Biochemist: The surface our nanobody covers is a mostly helical patch, edged by loops, on a Pseudomonas helix-turn-helix transcriptional regulator.

The target sequence is: MPAPHACRAPPPLGRGPVARVQALLADRLQDAPDLEEMAALVGVSRFHLLRAFQKETGLSPRQWAMQLRTCRARGLLRAGVPATDVAHALGFADQSHLNRHFRAAYGITPR

The starting nanobody is: QVQLVESGGGLVQPGGSLRLSCAASGFTLGEYLTYWVRQAPGKGPEWLSHMSARRNRTKYTDSVKGRFTISRDNAKNTLYLQMNSLKPDDTAVYYCVAFDYETYQKGYWGQGTQVTVSS

This is the structural model for those sequences.
Amino acid sequence: MPAPHACRAPPPLGRGPVARVQALLADRLQDAPDLEEMAALVGVSRFHLLRAFQKETGLSPRQWAMQLRTCRARGLLRAGVPATDVAHALGFADQSHLNRHFRAAYGITPR
Amino acid sequence: QVQLVESGGGLVQPGGSLRLSCAASGFTLGEYLTYWVRQAPGKGPEWLSHMSARRNRTKYTDSVKGRFTISRDNAKNTLYLQMNSLKPDDTAVYYCVAFDYETYQKGYWGQGTQVTVSS
């Protein structure tokens, strides 16, 4: 089953800490902040952020960001961007890392 | 209306330099994943270099690494490709491409600018 809704950032400003972290992650997928930085930026503890994020999304911030990367990867691959470049542009470690997550999300490899 | 316009192409001798420009209108270029792509006669497109949205991370294909530099001027809403040490194999039409920051599902292409490297 594809994850098409993971391609979008939530609406900005005026939202709780989970929505603000989602917007932050979507903005910084290539160089995602770690948990301590995210928690500091939205003004809560690491523990509070993890708990709230899991409760609202069913995922850790890291897992959620990976789903977003994978969804965006599909669009770039369909446009003809080479898979190695897609991996770099979206913050995968390499093409193999992209392939693993893409296959987990969509049941096929991008190539 | 969204538009990308490339310029700066022309005829240059081997070893020479050119700077290509890609001026964007109708959207903020720095919020998009942007690429330089070239197409030489009889070949498929070659994706040369990109600059990531907002964070300005860059990548280059091996054939141009060390010779070409991608950059962006946010005040002019313009993407650049500085091309040094040009070779005849660099002869191609050069395009800039911008992908929607939110979804990466839609690419906007310019019309291209011709670069010819010849003795």

How do they meet?

Structural biologist: Every structure and binding change here is a computed prediction, not a measurement. The binder covers a hydrophobic patch that includes target Leu76, Ala79, Val81, Ala89 and Leu90. Its CDR2 loop also makes salt bridges to target Asp27, Asp31 and Asp85.

Biochemist: Binder Thr58, in CDR2, only grazes target His88. Give me a call on T58S: keep, cut, or indifferent?

Structural biologist: Indifferent; predicted binding is flat. Serine grazes the same histidine, so threonine's methyl group seems to matter little. The starting design remains the incumbent, the best so far and the parent of the next mutant.

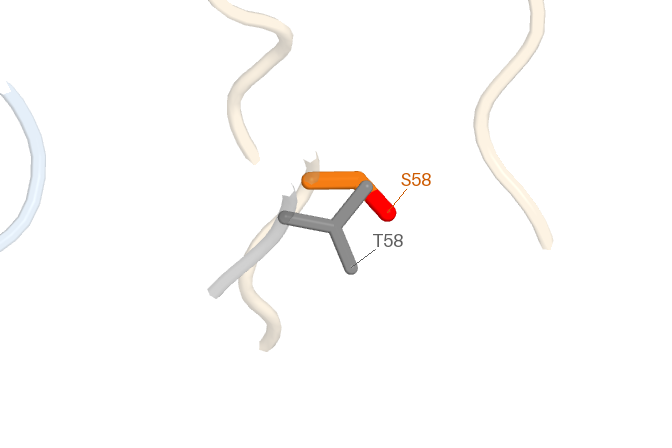
T58S is shown with the old side chain gray and the new one orange, while target residues, blue elsewhere, are too distant to be drawn. Only one of the repeated predictions is pictured each time, with dashes for its possible hydrogen bonds; some don't hold up in repeat predictions, and the text doesn't count them.

Biochemist: Binder Leu33, in CDR1, rests against target Leu76 and Ala89. Is L33G a help, a hindrance, or neither?

Structural biologist: A hindrance, by prediction, so leucine stays. The mutant cannot be placed reliably on the target. Losing the side chain probably removes hydrophobic packing, and glycine may also loosen the loop.

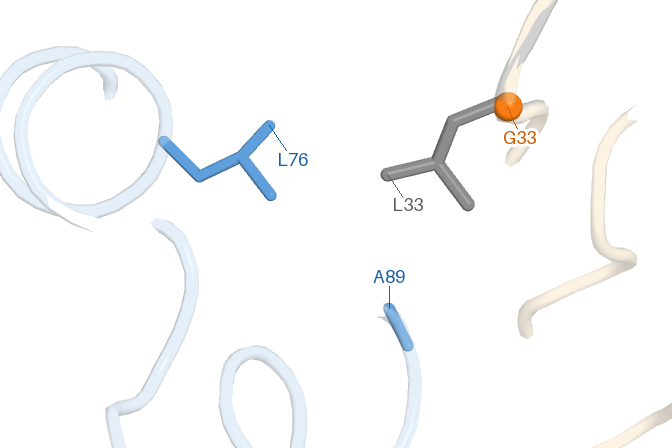
L33G is overlaid on the earlier design's pose, with target Leu76 and Ala89.

Biochemist: Binder Glu102, in CDR3, brushes target Cys7, Arg8 and Arg72. Is E102V a gain or a loss?

Structural biologist: Seemingly neither; a predicted wash, and it is not kept. Valine lies against target Pro10 and its backbone hydrogen-bonds to target Arg72, while binder Thr103 meets target Cys71. These additions may just offset the loss of a negative charge near two arginines.

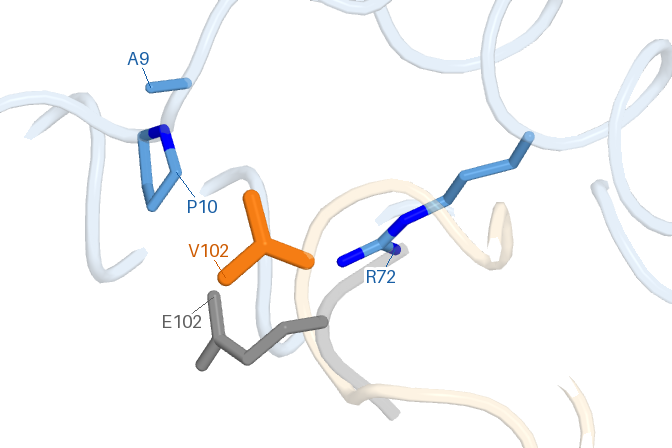
E102V is shown with target Ala9, Pro10 and Arg72.

Biochemist: Next door, binder Thr103 lightly touches target Cys7 and Arg72. What happens to binding in the T103S mutant?

Structural biologist: It is expected to stay put, and the incumbent stands. Serine makes no consistent contact, which suggests that threonine's light touches contribute little.

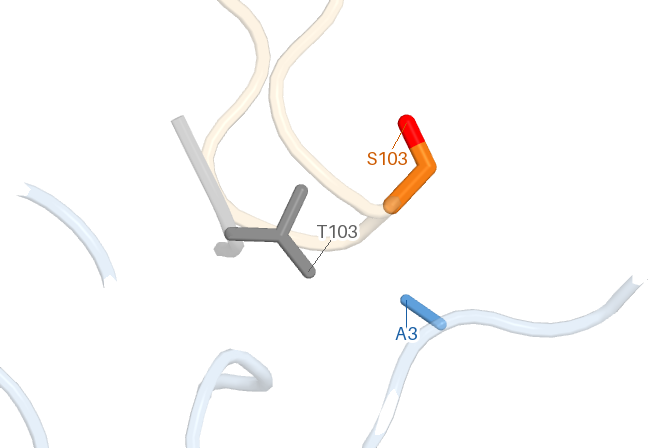
T103S is shown with target Ala3, the old binder overlaid on the new pose.

Biochemist: Binder Gln105, also in CDR3, skims target Cys7, Cys71 and Gly75. Does Q105E improve recognition of the target?

Structural biologist: No; predicted recognition is unaffected, so glutamine stays. Glutamate sits against target Gly75 and forms a salt bridge with target Arg78. That pairing may only repay the cost of drawing the charges out of water.

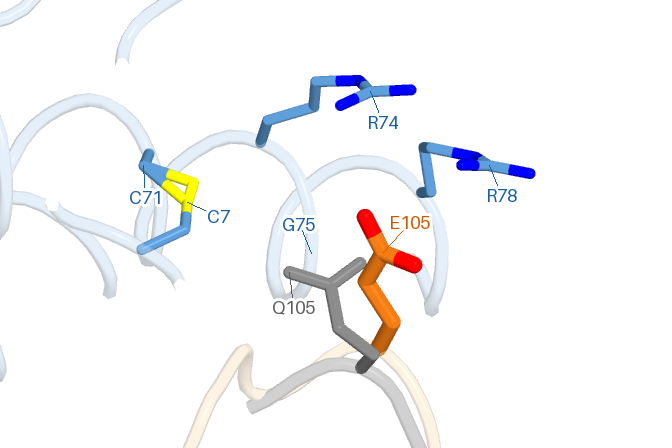
Q105E is shown with target Cys7, Cys71, Arg74, Gly75 and Arg78.

Biochemist: Take the same lightly engaged glutamine again. What is your call on Q105V: keep, cut, or indifferent?

Structural biologist: Indifferent; computed binding is flat, and the incumbent holds. The pose is too uncertain to assign valine any contacts. With polar, charged and hydrophobic side chains faring alike, this position seems permissive.

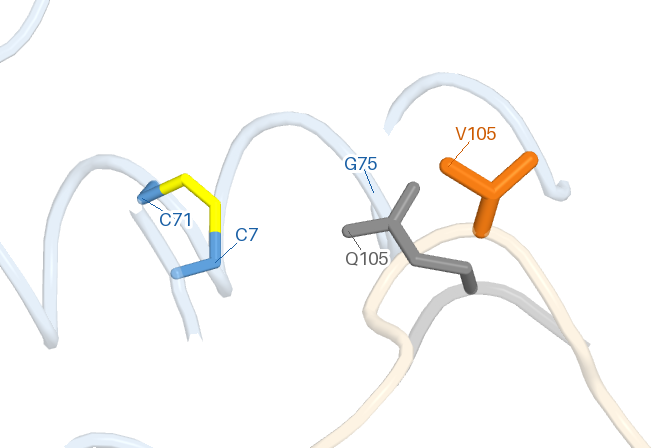
Q105V is shown with target Cys7, Cys71 and Gly75.

Biochemist: Binder Ser52, in CDR2, just reaches target Gln30. What is your verdict on S52T: a help, a hindrance, or neither?

Structural biologist: A predicted help, and this mutant becomes the incumbent. Threonine still brushes target Gln30 and now grazes target Ala89. Its extra methyl may fill a small gap or steady the loop, though such faint contacts hardly settle the reason.

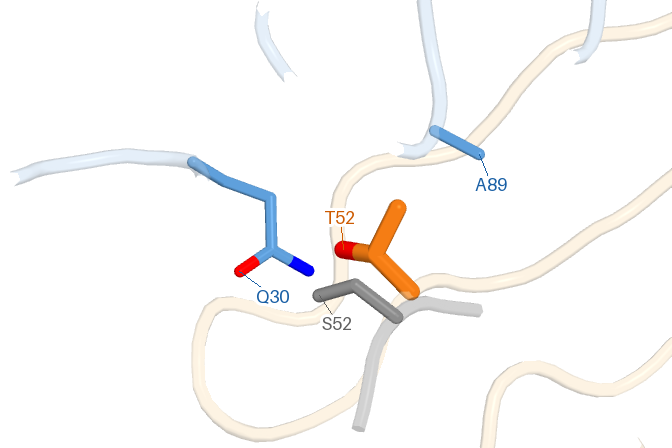
S52T is shown with target Gln30 and Ala89.

Biochemist: In this incumbent, binder Glu102 has a salt bridge to target Arg8 and a backbone hydrogen bond to target Arg72. Is E102D a gain or a loss?

Structural biologist: A wash, as modelled, so glutamate stays. Aspartate lies against target Arg8 and preserves the salt bridge, so the shorter acid apparently reaches far enough.

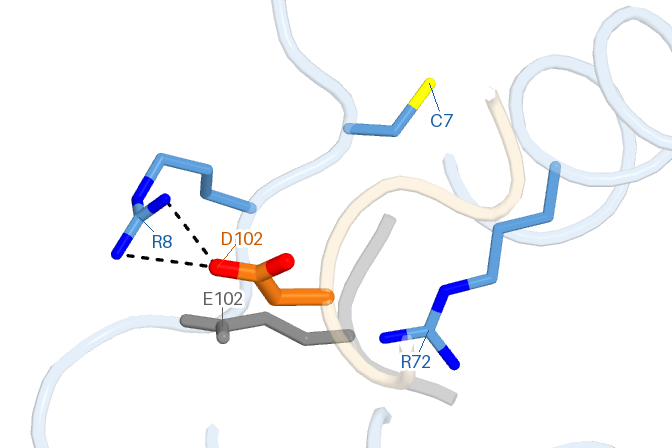
E102D is shown with target Cys7, Arg8 and Arg72.

Biochemist: Binder Tyr35, in CDR1, leans on target Val81 and Asp85 and hydrogen-bonds to that aspartate. What happens to binding with Y35I?

Structural biologist: It is predicted to fall sharply, and the replacement is dropped. No trustworthy pose emerges. Isoleucine branches right beside the backbone and may fit this site badly, but there are no contacts to confirm that.

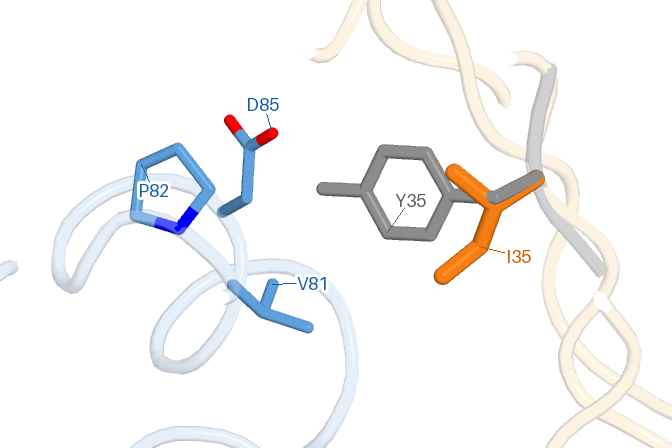
Y35I is overlaid on the earlier design's pose, with target Val81, Pro82 and Asp85.

Biochemist: Binder Tyr104, in CDR3, presses against target Arg72, Leu76 and Leu90. Does Y104G improve recognition?

Structural biologist: Yes, predicted recognition improves, making S52T+Y104G the incumbent. Glycine merely skims target Gly75, but binder Tyr101 now settles on target Leu90, and binder Glu102 makes a backbone-to-backbone hydrogen bond with target Cys7. Binder Trp47 loses its hydrogen bond to the backbone of target Gly80, and binder Arg54 its packing against target Asp27. Removing the ring plausibly lets CDR3 seat itself better, outweighing those losses.

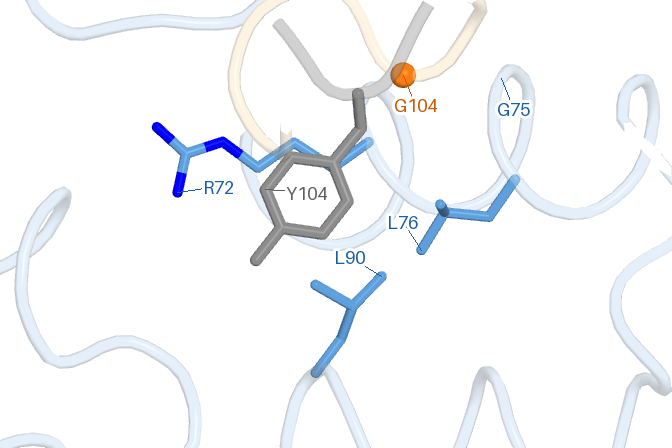
Y104G is shown with target Arg72, Gly75, Leu76 and Leu90.

Biochemist: So binder Gly104 has only that faint contact with target Gly75. Give me a call on G104M: keep, cut, or indifferent?

Structural biologist: Cut; computed binding worsens greatly. Methionine reaches target Arg72 and Leu76, but binder Glu102 loses its backbone bond to target Cys7 and its packing against target Arg8. Binder Arg57 also stops resting on target Gln30. Like tyrosine, methionine seems to make its own contacts at its neighbours' expense.

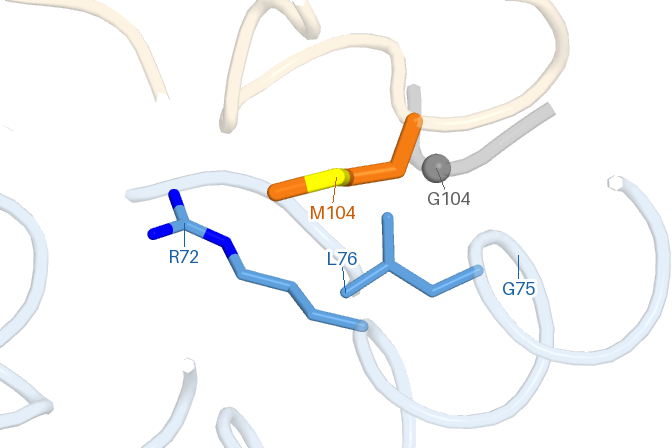
G104M is shown with target Arg72, Gly75 and Leu76.

Biochemist: The incumbent's Glu102 bonds to the backbone of target Cys7, and both touches and charge-pairs with target Arg8. In this setting, is E102D a help, a hindrance, or neither?

Structural biologist: Neither, really, in the prediction, so it is not adopted. Aspartate still lies against target Arg8, but its salt bridge goes to target Arg72. Either arginine appears to be an adequate partner.

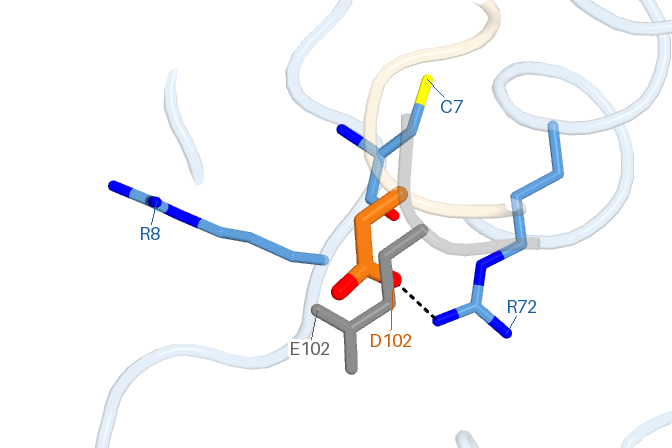
E102D is drawn alongside target Cys7, Arg8 and Arg72.

Biochemist: Binder Tyr101, in CDR3, rests on target Arg72 and Leu90. Is Y101H a gain or a loss, in your view?

Structural biologist: A predicted loss, so tyrosine stays. Histidine offers a backbone hydrogen bond to target Arg72 in place of that packing, and binder Glu102 loses its bond to target Cys7. The smaller, more polar ring probably covers the leucine less well.

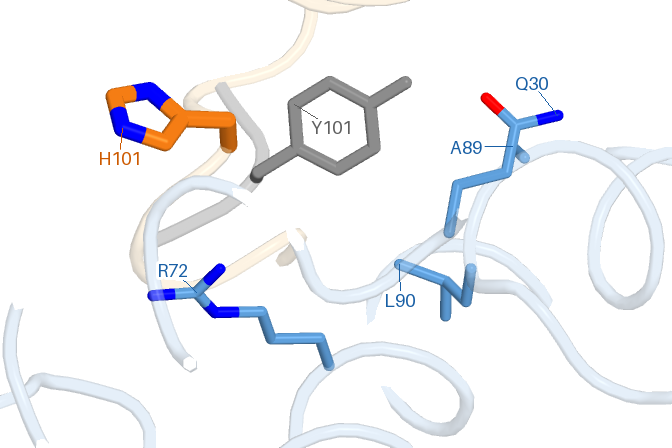
Y101H is shown with target Gln30, Arg72, Ala89 and Leu90.

Biochemist: Binder His50, in CDR2, sits against target Asp85 and His88, hydrogen-bonding to the latter. What happens to binding with H50D?

Structural biologist: It is expected to drop steeply, so histidine remains. The mutant has no dependable pose. A likely reason is that aspartate removes the ring and brings a repelling negative charge beside target Asp85.

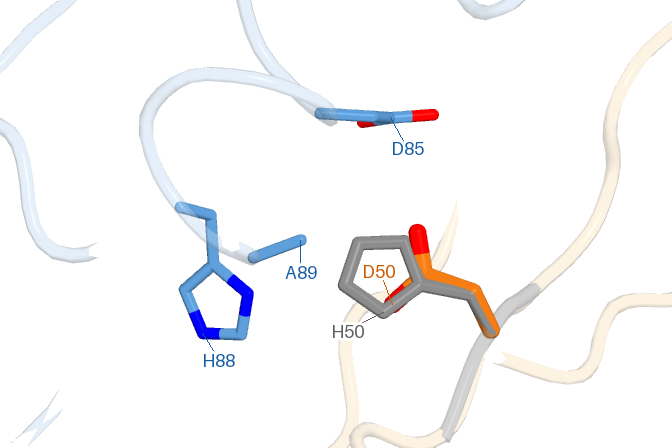
H50D is overlaid on the earlier design's pose, with target Asp85, His88 and Ala89.

Biochemist: Back to binder Glu102, with its backbone bond to target Cys7 and salt bridge to target Arg8. Does E102A improve recognition?

Structural biologist: No, modelled recognition worsens, and glutamate stays. Alanine only grazes target Cys7, Arg8 and Arg72. Binder Trp47 regains its bond to target Gly80, and binder Arg54 its packing against target Asp27. At target Gln30, a backbone hydrogen bond from binder Ala53 appears as packing by binder Arg57 goes. Since valine is tolerated in the starting design, charge may not be everything; alanine perhaps fails by offering neither charge nor enough bulk.

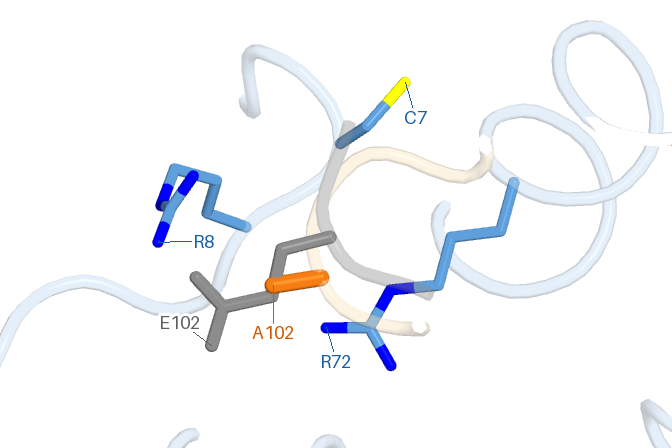
E102A is shown with target Cys7, Arg8 and Arg72.

Biochemist: Binder Lys59, in CDR2, lies along target Asp85 and His88, with a salt bridge to the aspartate. Your call on K59H: keep, cut, or indifferent?

Structural biologist: Cut; predicted binding worsens. Histidine touches and hydrogen-bonds to target His88, and binder His50 picks up target Ala89. But the salt bridge disappears, as does the bond from binder Glu102 to target Cys7. A mostly neutral ring is probably a poor substitute for lysine's long, charged arm.

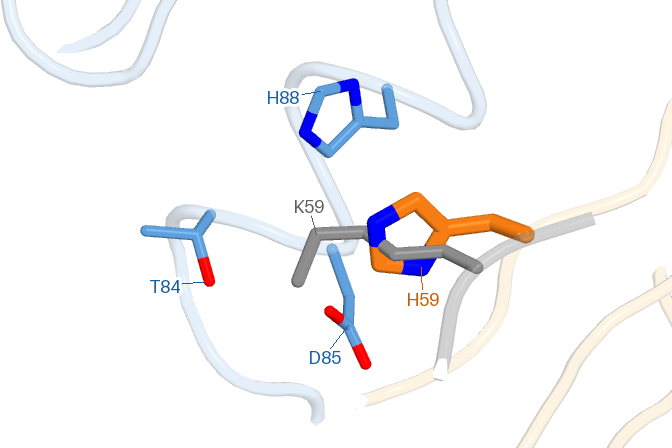
K59H is shown with target Thr84, Asp85 and His88.

Biochemist: Binder Tyr35 still contacts target Val81 and hydrogen-bonds to target Asp85. Is Y35L a gain or a loss?

Structural biologist: Seemingly a gain in computed binding, and it joins the incumbent. Leucine only brushes target Asp85, but binder His50 now hydrogen-bonds to that aspartate. The backbone of binder Thr58 bonds to target His88, and binder Lys59 meets target Thr84. Leucine may give CDR2 room to close in. Isoleucine is the same size yet fares badly, so branching may matter, although that mutant also lacks Y104G.

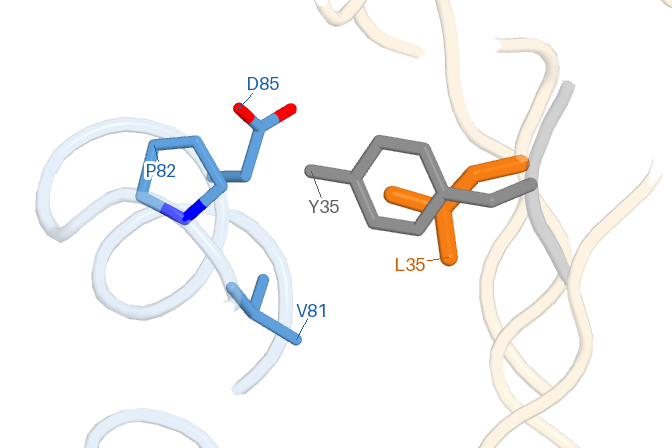
Y35L is shown with target Val81, Pro82 and Asp85.

Biochemist: Which design comes out best overall?

Structural biologist: Y35L+S52T+Y104G. It is predicted to bind far better than the start, with moderate confidence in the modelled interface.

Its sequence is: QVQLVESGGGLVQPGGSLRLSCAASGFTLGEYLTLWVRQAPGKGPEWLSHMTARRNRTKYTDSVKGRFTISRDNAKNTLYLQMNSLKPDDTAVYYCVAFDYETGQKGYWGQGTQVTVSS

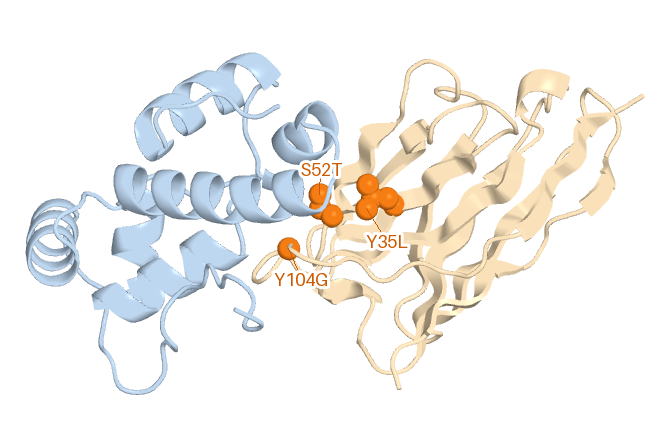
The whole final complex has the target in pale blue and the binder in pale orange, with side chains that differ from the start as orange spheres.

Biochemist: What does this target want from a binder?

Structural biologist: The predictions favor hydrophobic cover from binder Leu33, Phe99 and Tyr101 around target Leu76, with binder Trp47 over target Val81. Beside target Asp85 and His88, they favor the binder's hydrogen-bonding His50 and positive Lys59. Binder Arg54, Arg55 and Arg57 pair with target Asp27 or Asp31, though their value, like that of Trp47 and Phe99, is inferred from contacts alone.

Elsewhere on the binder, they favor leucine at 35 and glycine at 104, which seem to let other residues engage, and threonine at 52, against target Ala89. Either acid suits binder position 102, near the target's arginines, while 58, 103 and 105 tolerate the replacements tried. They argue against glycine at 33, isoleucine at 35, aspartate at 50, histidine at 59 or 101, alanine at 102, and bulk at 104.